# A nanobody against a Thermofilum DUF2250 protein

Our target is a DUF2250 domain-containing protein from Thermofilum: MEELEKILKRNDAESTLILDVLRALTVFGGSLWLSELGDAISRVRLGETGYVFDEKAVLKALKKLSSLGVVSLEEKVRASDKASGEKDFLIRLVSEEARRLLLGDPVINNYYSSIAKQGF

Our starting binder is this nanobody: QVQLQESGGGLVQAGGSLRLSCAASGNISSIVLTGWYRQAPGKERELVASINDAGYPEYADSVKGRFTISRDNAKNTVYLQMNSLKPEDTAVYYCAAFVVTYAGPGSRTKKVRAYWGQGTQVTVSS

Folding the sequences together gives this model.
């Protein structure tokens, strides 16, 4: 867990992506398919990501998070327009300590505030 | 669909206490966050406190140490215990539940929706 904290304090492309992955998992109920992750990150940041979704960089970030015990990454078949479904990776947030690190996150708070404005 | 019912508002003297309740019904298993918000006349709605589905609370700086948010999962109810009330706490208090939903059968896109209670008035007299 101290290693995740050190990563999140860096100000580079990898640490930004790792934080955005954790934000999206937090907001969207603790799990996401890899195929939906780019859209989910964009949505939690209200369309203002500032970078292009790069699958190679994302897989590297996910494998690092998995090695730290923060997420699980599992190949599964999901429903699709194909009758047999489609292979994809299911990402699950599995670390309670990582969830605590996201408490008070300004991006998450801003997202919830935006959704709250729609309800009034 | 989620329905929220607030209760516990009223008139209280400064220094007093109130406990607000937000009872949730309907499809409550998908709630990821429940929050208390307040809006005073002429002001924007502001977050007061929130509690996530793991039970971790957050508080606005203006209420830290005085207010406590808690959850009773058996009753599907979130509480806001408000102590040491001040006239500046006077507002309509709203409960909101943030729910992860899927856009329909077979959808791969998750959405977060907010569901609101009707509000309960809290008035703190000096």
């Amino acid at each position: 867990m101290e290693e995740l904290e050190k990563i999140l304090k860096r100000n580079d492309a990898e640490s930004t992506l790792i934080l955005d992955v954790l934000r999206a998992l937090t907001v969207f109920g603790g799990s996401l398919w890899l195929s939906e992750l780019g859209d989910a990150i964009s949505r939690v940041r209200l369309g203002e990501t500032g970078y292009v979704f790069d699958e190679k960089a994302v897989l590297k970030a996910l494998k690092k998070l998995s090695s730290l015990g923060v997420v699980s990454l599992e190949e599964k078949v999901r429903a699709s327009d194909k009758a047999s479904g489609e292979k994809d990776f299911l990402i699950r947030l599995v670390s309670e300590e990582a969830r605590r690190l996201l408490l008070g996150d300004p991006v998450i708070n801003n997202y919830y505030s935006s959704i709250a404005k729609q309800g009034f | 669909q989620v329905q929220l019912q607030e209760s516990g508002g009223g008139l209280v003297q400064a220094g007093g206490s109130l406990r607000l309740s937000c009872a949730a019904s309907g499809n409550i298993s998908s709630i990821v966050l429940t929050g208390w918000y307040r809006q005073a006349p002429g002001k924007e709605r502001e977050l007061v406190a929130s509690i996530n589905d793991a039970g971790y609370p957050e508080y606005a700086d203006s209420v830290k140490g005085r207010f406590t948010i808690s959850r009773d999962n058996a009753k599907n109810t979130v509480y806001l215990q408000m102590n040491s009330l001040k006239p500046e706490d006077t507002a309509v208090y709203y409960c909101a539940a943030f729910v992860v939903t899927y856009a329909g059968p077979g959808s791969r896109t998750k959405k977060v929706r907010a569901y609101w209670g009707q509000g309960t008035q809290v008035t703190v007299s000096s």

Numbering runs sequentially along each chain, with no antibody scheme. Every structure, and every gain, loss or tie, is a computational estimate rather than a measurement.

The site is largely helical. The binder's CDR3 lies across target Phe28, Ser31 and Arg43, while its CDR2 meets target Arg99, Arg100 and Leu103. CDR1, CDR3 and the framework share the helix bearing target Tyr111, Tyr112, Ile115 and Ala116. Mutations are always in the binder, and each candidate is compared with the parent, the best design so far.

## Around target Phe28 and Tyr112

We begin with V32F+K110W, and the predicted outcome is a loss. Binder Lys110 hydrogen-bonds to target Ser31 and the Phe28 backbone. Tryptophan gives up those bonds to lie against target Phe28, Glu36, Ala40 and Arg43, while binder Phe32 reaches target Tyr112 and the nanobody shifts. Added bulk may be a poor trade for polar bonds, though either mutation could be responsible.

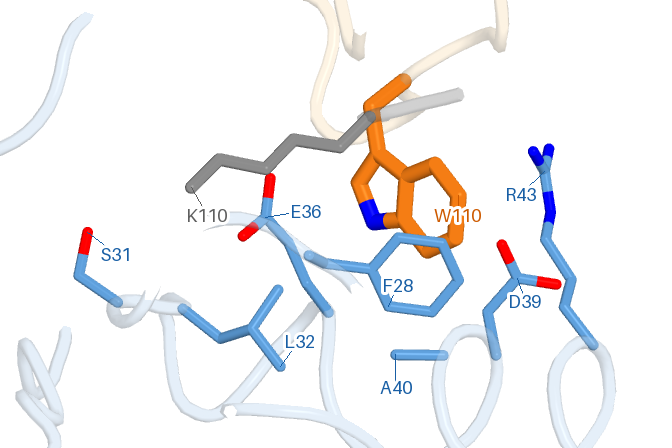
K110W near target Phe28, Ser31, Glu36 and Arg43, with the old side chain gray, the new one orange and target residues blue. The close-ups each come from a single predicted structure, whose polar contacts are dashed; only those that persist from model to model count as bonds in the text.

With V112Q, the modelled association seems to hold. Binder Val112 rests against target Phe28 and Tyr111, whereas glutamine meets target Phe120 in a shifted arrangement. Binder Lys110 loses its bond to the Phe28 backbone, but binder Leu33 gains target Ile115 and Ala116, so the changes may cancel. We keep the parent.

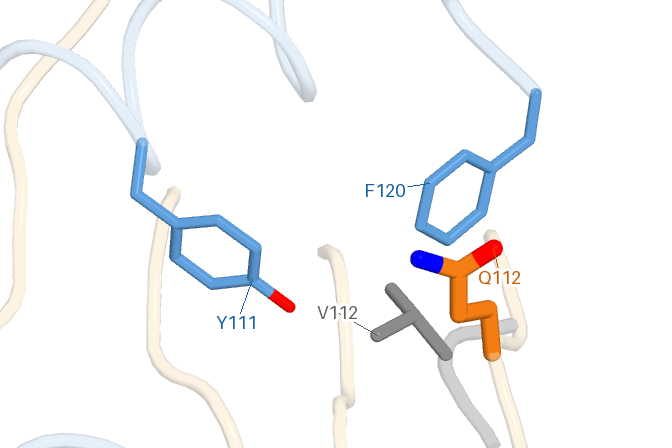
V112Q with target Tyr111 and Phe120, the old binder overlaid on the new pose.

The L33G variant is predicted to bind about as well as the parent. Binder Leu33 leans on target Tyr112, and glycine makes no lasting contact. That leucine appears dispensable here, but with nothing gained, it stays.

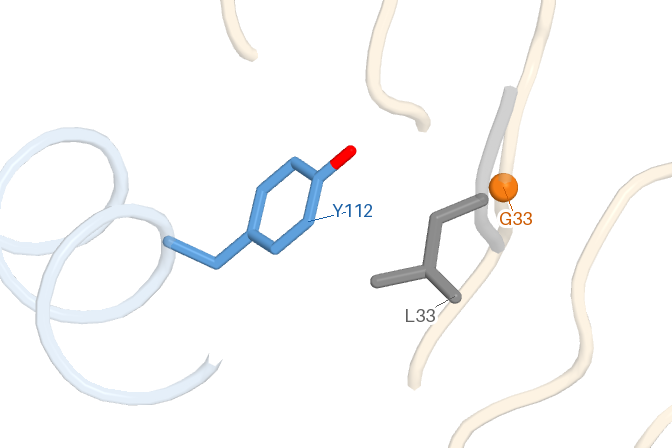
L33G beside target Tyr112.

For Y56L+K110R, the computed outcome is a gain. Binder Arg110 keeps the lysine's hydrogen bonds, and its longer side chain adds contact with target Leu32 and a salt bridge to Glu36. In CDR2, Leu56 trades the tyrosine's contacts with target Arg100 and Leu103 for one with Asn109. The salt bridge is an attractive explanation, but we cannot divide the credit. This becomes the parent.

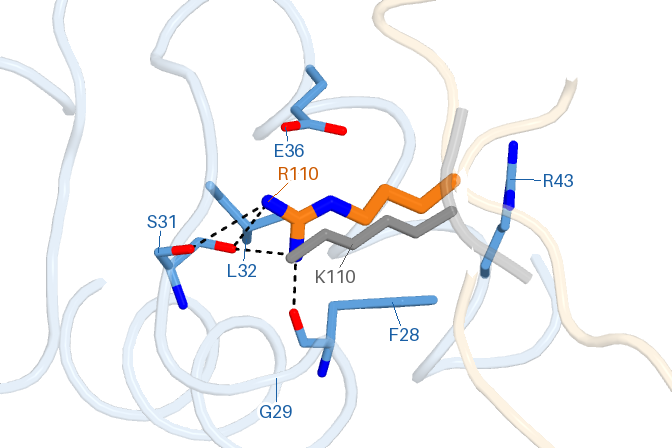
K110R among target Phe28, Ser31, Leu32, Glu36 and Arg43.

With V100R+K111Q, predicted binding deteriorates. Binder Arg100 still meets target Phe28, as valine does, and adds Gly29. Binder residue 111 only grazes the target as either lysine or glutamine. Perhaps a charged group suits the surface of Phe28 less than a compact hydrophobic one, but the contacts show no clear cause.

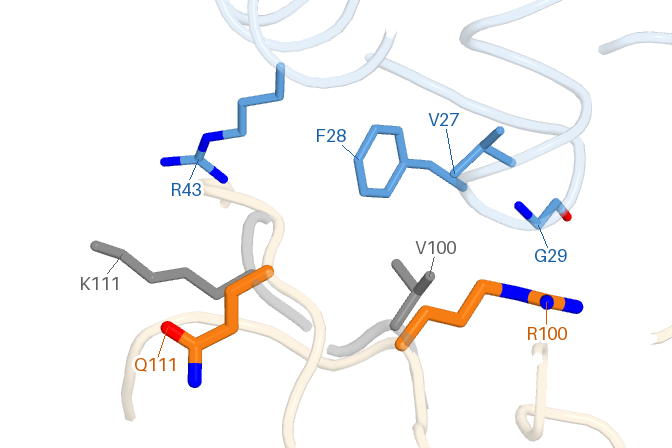
V100R+K111Q near target Val27, Phe28, Gly29 and Arg43.

## CDR2 and its partners in CDR3

The D53G+K111R variant is expected to be less able to bind. In this parent, binder Asp53 touches and hydrogen-bonds to target Tyr112, and glycine does neither. Binder Arg111, like the lysine, just brushes target Arg43. Losing the aspartate is the more visible cost, although it is not tested alone.

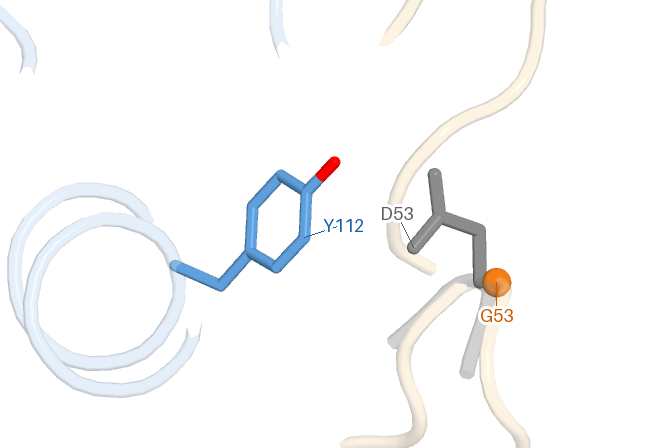
D53G beside target Tyr112.

Against the same parent, E58D+V100A comes out as a predicted loss. The shorter binder Asp58 preserves a hydrogen bond to target Ser113, but binder Ala100 no longer reaches target Phe28. The nanobody also moves, gaining some contacts and losing others. Both substitutes for Val100 appear in losing pairs, which tentatively argues for valine.

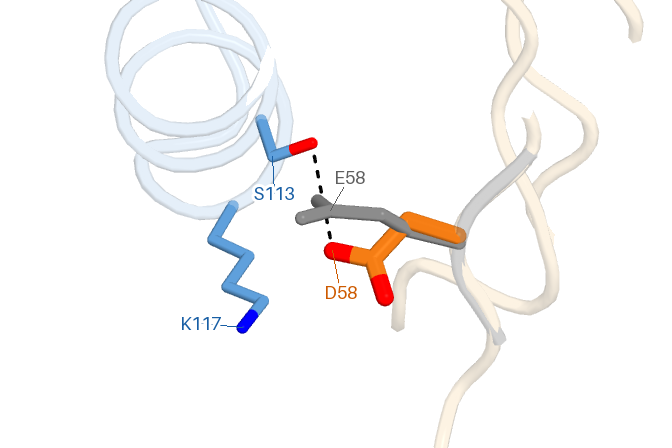
E58D with target Ser113 and Lys117, the old binder overlaid on the new pose.

With N52D, the modelled association improves. Binder Asn52 hydrogen-bonds to target Asn109 and touches Tyr112; aspartate instead forms a salt bridge with target Arg99. As the nanobody resettles, binder Asp53 also pairs with Arg99, and binder Leu56 meets target Arg100. This mutation stands alone, and the likely reason for its effect is that negative charge suits this basic patch. We carry it forward.

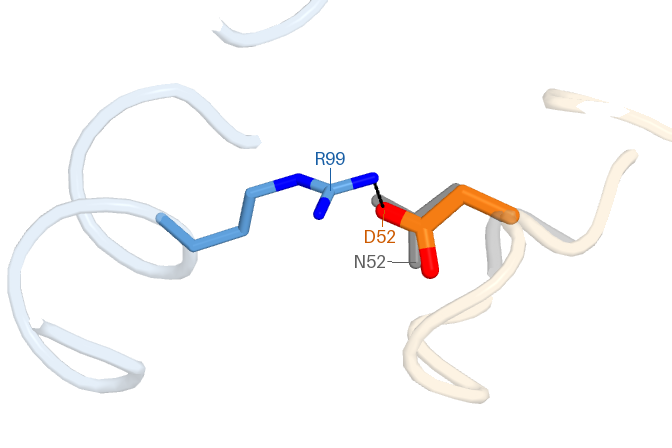
N52D with target Arg99, the old binder overlaid on the new pose.

The D52P+R110F variant is predicted to be far less able to bind. Binder Pro52 touches target Tyr112, but neither it nor binder Asp53 pairs with target Arg99 in the shifted complex. Binder Phe110 lies against target Phe28 and Arg43 without the arginine's hydrogen bonds or its bridge to Glu36. Stripping charge pairs from both loops at once plausibly explains the large drop.

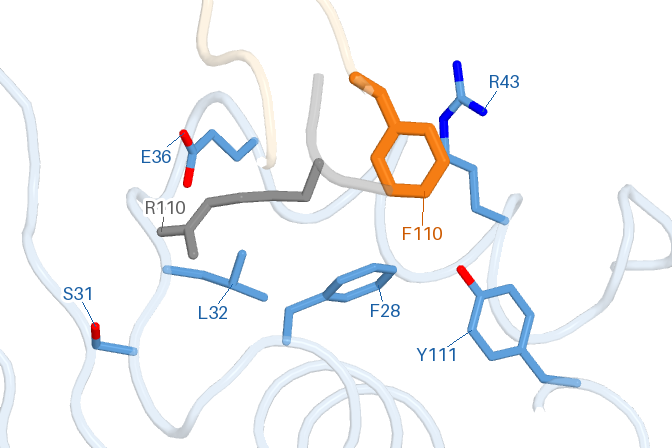
R110F among target Phe28, Ser31, Glu36 and Arg43.

For A54V+Y102R, the computed result is a gain. Binder Ala54 hardly reaches target Glu96 and Arg99, while the larger valine settles against Arg99. Binder Tyr102 only skims target Glu36, and arginine finds no stable partner. Elsewhere, binder Glu58 and Arg110 lose hydrogen bonds to target Asn109 and the Ser31 backbone, respectively. Snugger packing on Arg99 may help, but an indirect effect of Arg102 remains possible. Both mutations join the parent.

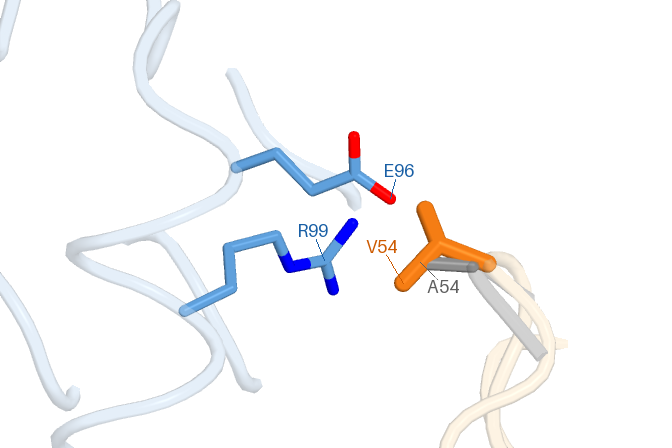
A54V beside target Glu96 and Arg99.

With L56E, the association is predicted to weaken. Binder Leu56 now spans target Arg99, Arg100 and Leu103. Glutamate makes a salt bridge with Arg100 but lets go of the other two. So a basic patch does not reward acid everywhere: this position seems to prefer a nonpolar group against the leucine and the arginines' hydrocarbon stems.

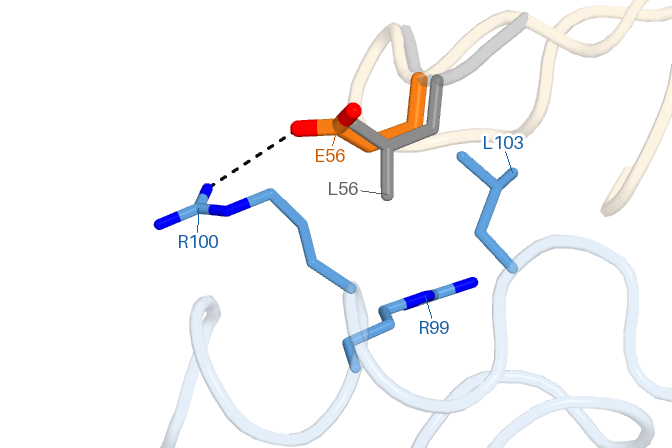
L56E among target Arg99, Arg100 and Leu103.

## The two flanks of the site

The R110I+R113P variant is expected to bind far less well. Of the arginine's partners, binder Ile110 retains only target Phe28. Binder Pro113 meets target Tyr112, where the original arginine merely grazes Ile115. The nanobody adopts a different binding arrangement, which could reflect the lost polar bonds, proline's constraint on the backbone, or both.

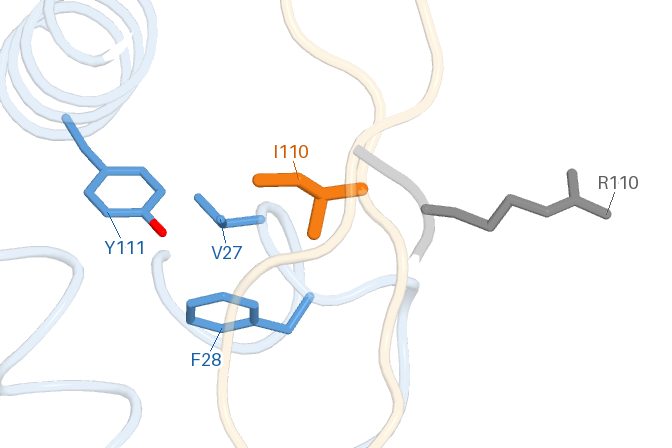
R110I with target Val27, Phe28 and Tyr111, the old binder overlaid on the new pose.

For V32Y+R102Y, the predicted outcome is a large loss. Binder Val32 lightly touches target Val27, Gly29 and Tyr112, while tyrosine presses against Gly29. Binder residue 102 has no persistent contact either way, and binder Leu56 and Glu58 both lose target Leu103. An aromatic at 32 again features in a losing pair, so it may be too bulky, but giving up Arg102 could matter too.

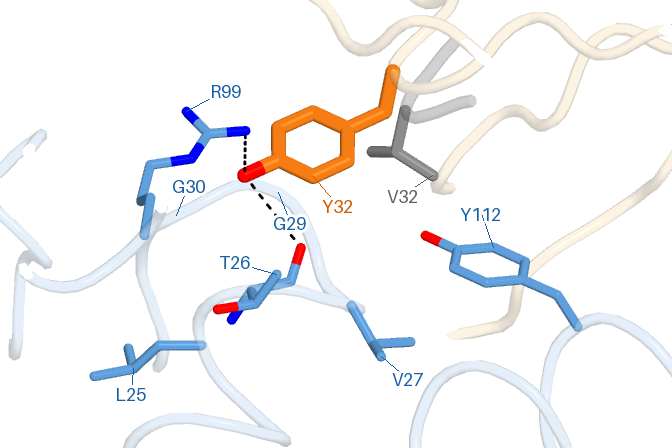
V32Y near target Val27, Gly29 and Tyr112.

With L56M+T109F, modelled binding holds steady. Binder Met56 covers target Arg99, Arg100 and Leu103 just as leucine does, consistent with a preference for nonpolar side chains there. Binder Phe109 exchanges threonine's contact with target Arg43 for one with Asp39. The parent stands.

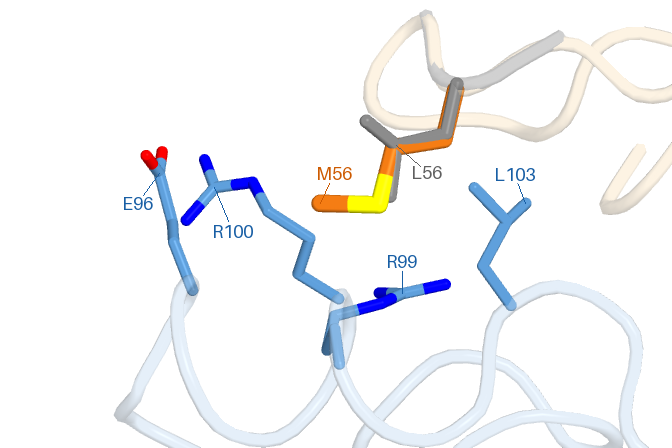
L56M among target Arg99, Arg100 and Leu103.

The L56N+V112A variant is predicted to be much less able to bind. Binder Asn56 keeps target Leu103 but loses both arginines. Binder Ala112 keeps target Tyr111 but loses Phe28 and Ile115. Thinner packing on both flanks is a reasonable explanation, although glutamine's tolerance at 112 in an earlier parent warns against calling valine essential.

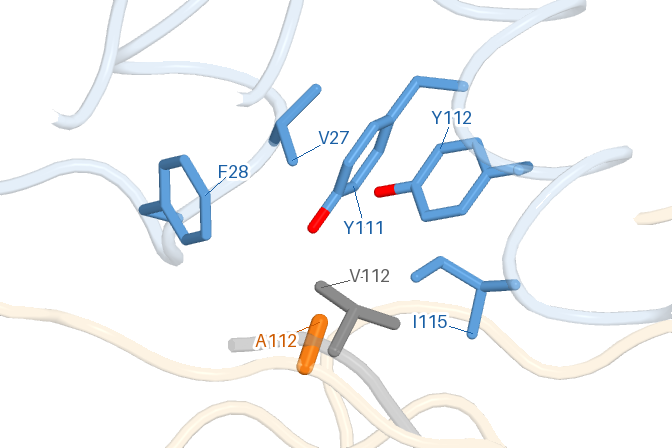
V112A near target Phe28, Tyr111 and Ile115.

## CDR3 beside target Glu36

For R110G, the computed outcome is a loss. Glycine gives up the salt bridge to target Glu36, the hydrogen bond to the Phe28 backbone and the packing against Phe28 and Leu32. A new backbone bond from binder Thr109 to Glu36 apparently cannot compensate. Here position 110 changes alone, giving our most direct evidence that its side chain matters.

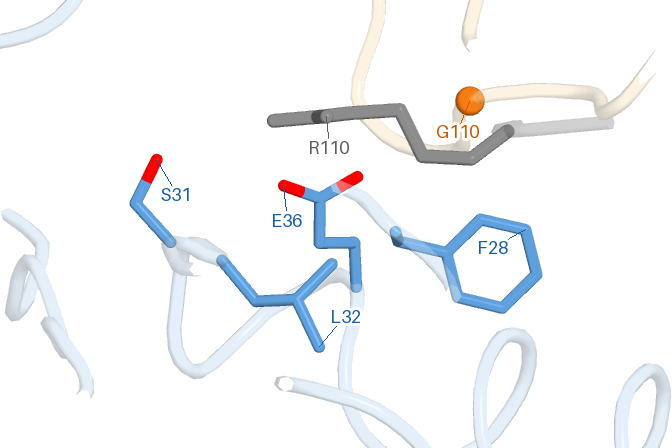
R110G near target Phe28, Ser31, Leu32 and Glu36.

With R108P+R110K, the predicted association is about unchanged. Binder Pro108 loses a hydrogen bond to target Ser35, but also removes a positive charge from beside target Arg78. Binder Lys110 lacks the salt bridge, yet hydrogen-bonds to target Ser31 and the Phe28 backbone, and through its own backbone to Glu36 and Arg43. The effects may offset each other, or lysine may simply suffice. The parent is retained.

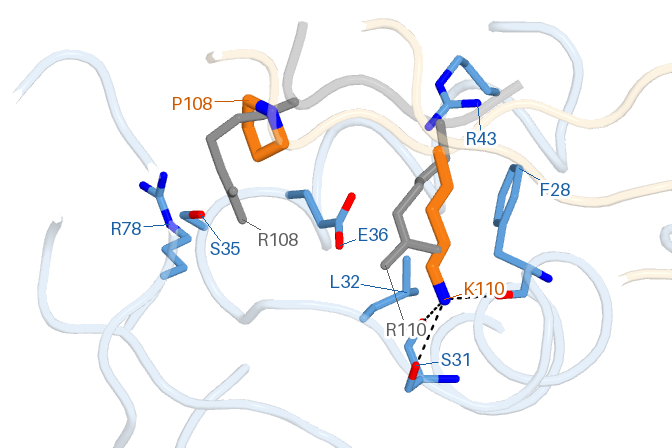
R108P+R110K among target Phe28, Ser31, Ser35, Glu36, Arg43 and Arg78.

## What this target asks of a binder

The best design carries N52D+A54V+Y56L+Y102R+K110R. It is predicted to bind far better than the start, and its interface is modelled with confidence.

Its sequence is: QVQLQESGGGLVQAGGSLRLSCAASGNISSIVLTGWYRQAPGKERELVASIDDVGLPEYADSVKGRFTISRDNAKNTVYLQMNSLKPEDTAVYYCAAFVVTRAGPGSRTRKVRAYWGQGTQVTVSS

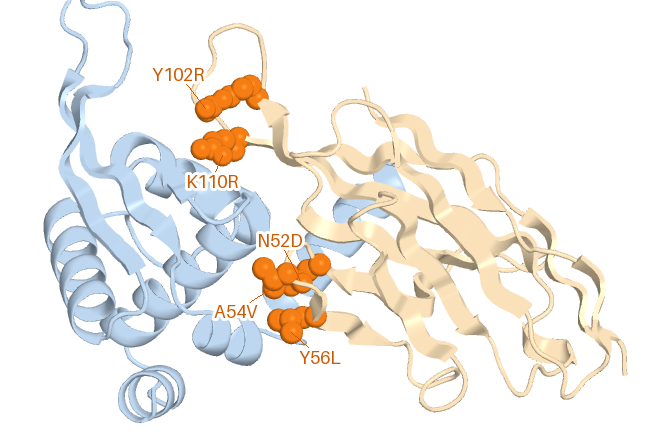
The final complex, with the target pale blue, the binder pale orange and side chains that differ from the start as orange spheres.

In CDR3, the predictions favor a long, positive hydrogen-bond donor at binder position 110, facing target Phe28, Ser31 and Glu36. Arginine serves, and lysine does comparably alongside Pro108. Binder Val100 and Val112 supply compact hydrophobic contact around Phe28, while binder Phe98, Tyr37 and Trp116 cover the target helix from Tyr112 onward, though these three remain untested.

In CDR2, the predictions favor acid near target Arg99, with nonpolar packing beside it. That means aspartate at binder positions 52 and 53, although Asp53 holds the salt bridge in the final model, and leucine or methionine at 56. Binder Val54 and Arg102 are favored as a pair, with their separate contributions unknown.

The predictions argue most directly against glycine at binder position 110 and glutamate at 56. On the weaker evidence of paired mutations, they also disfavor hydrophobic replacements at 110, aromatics at 32, asparagine at 56, removing the aspartates at 52 or 53, and trimming Val100 or Val112 to alanine.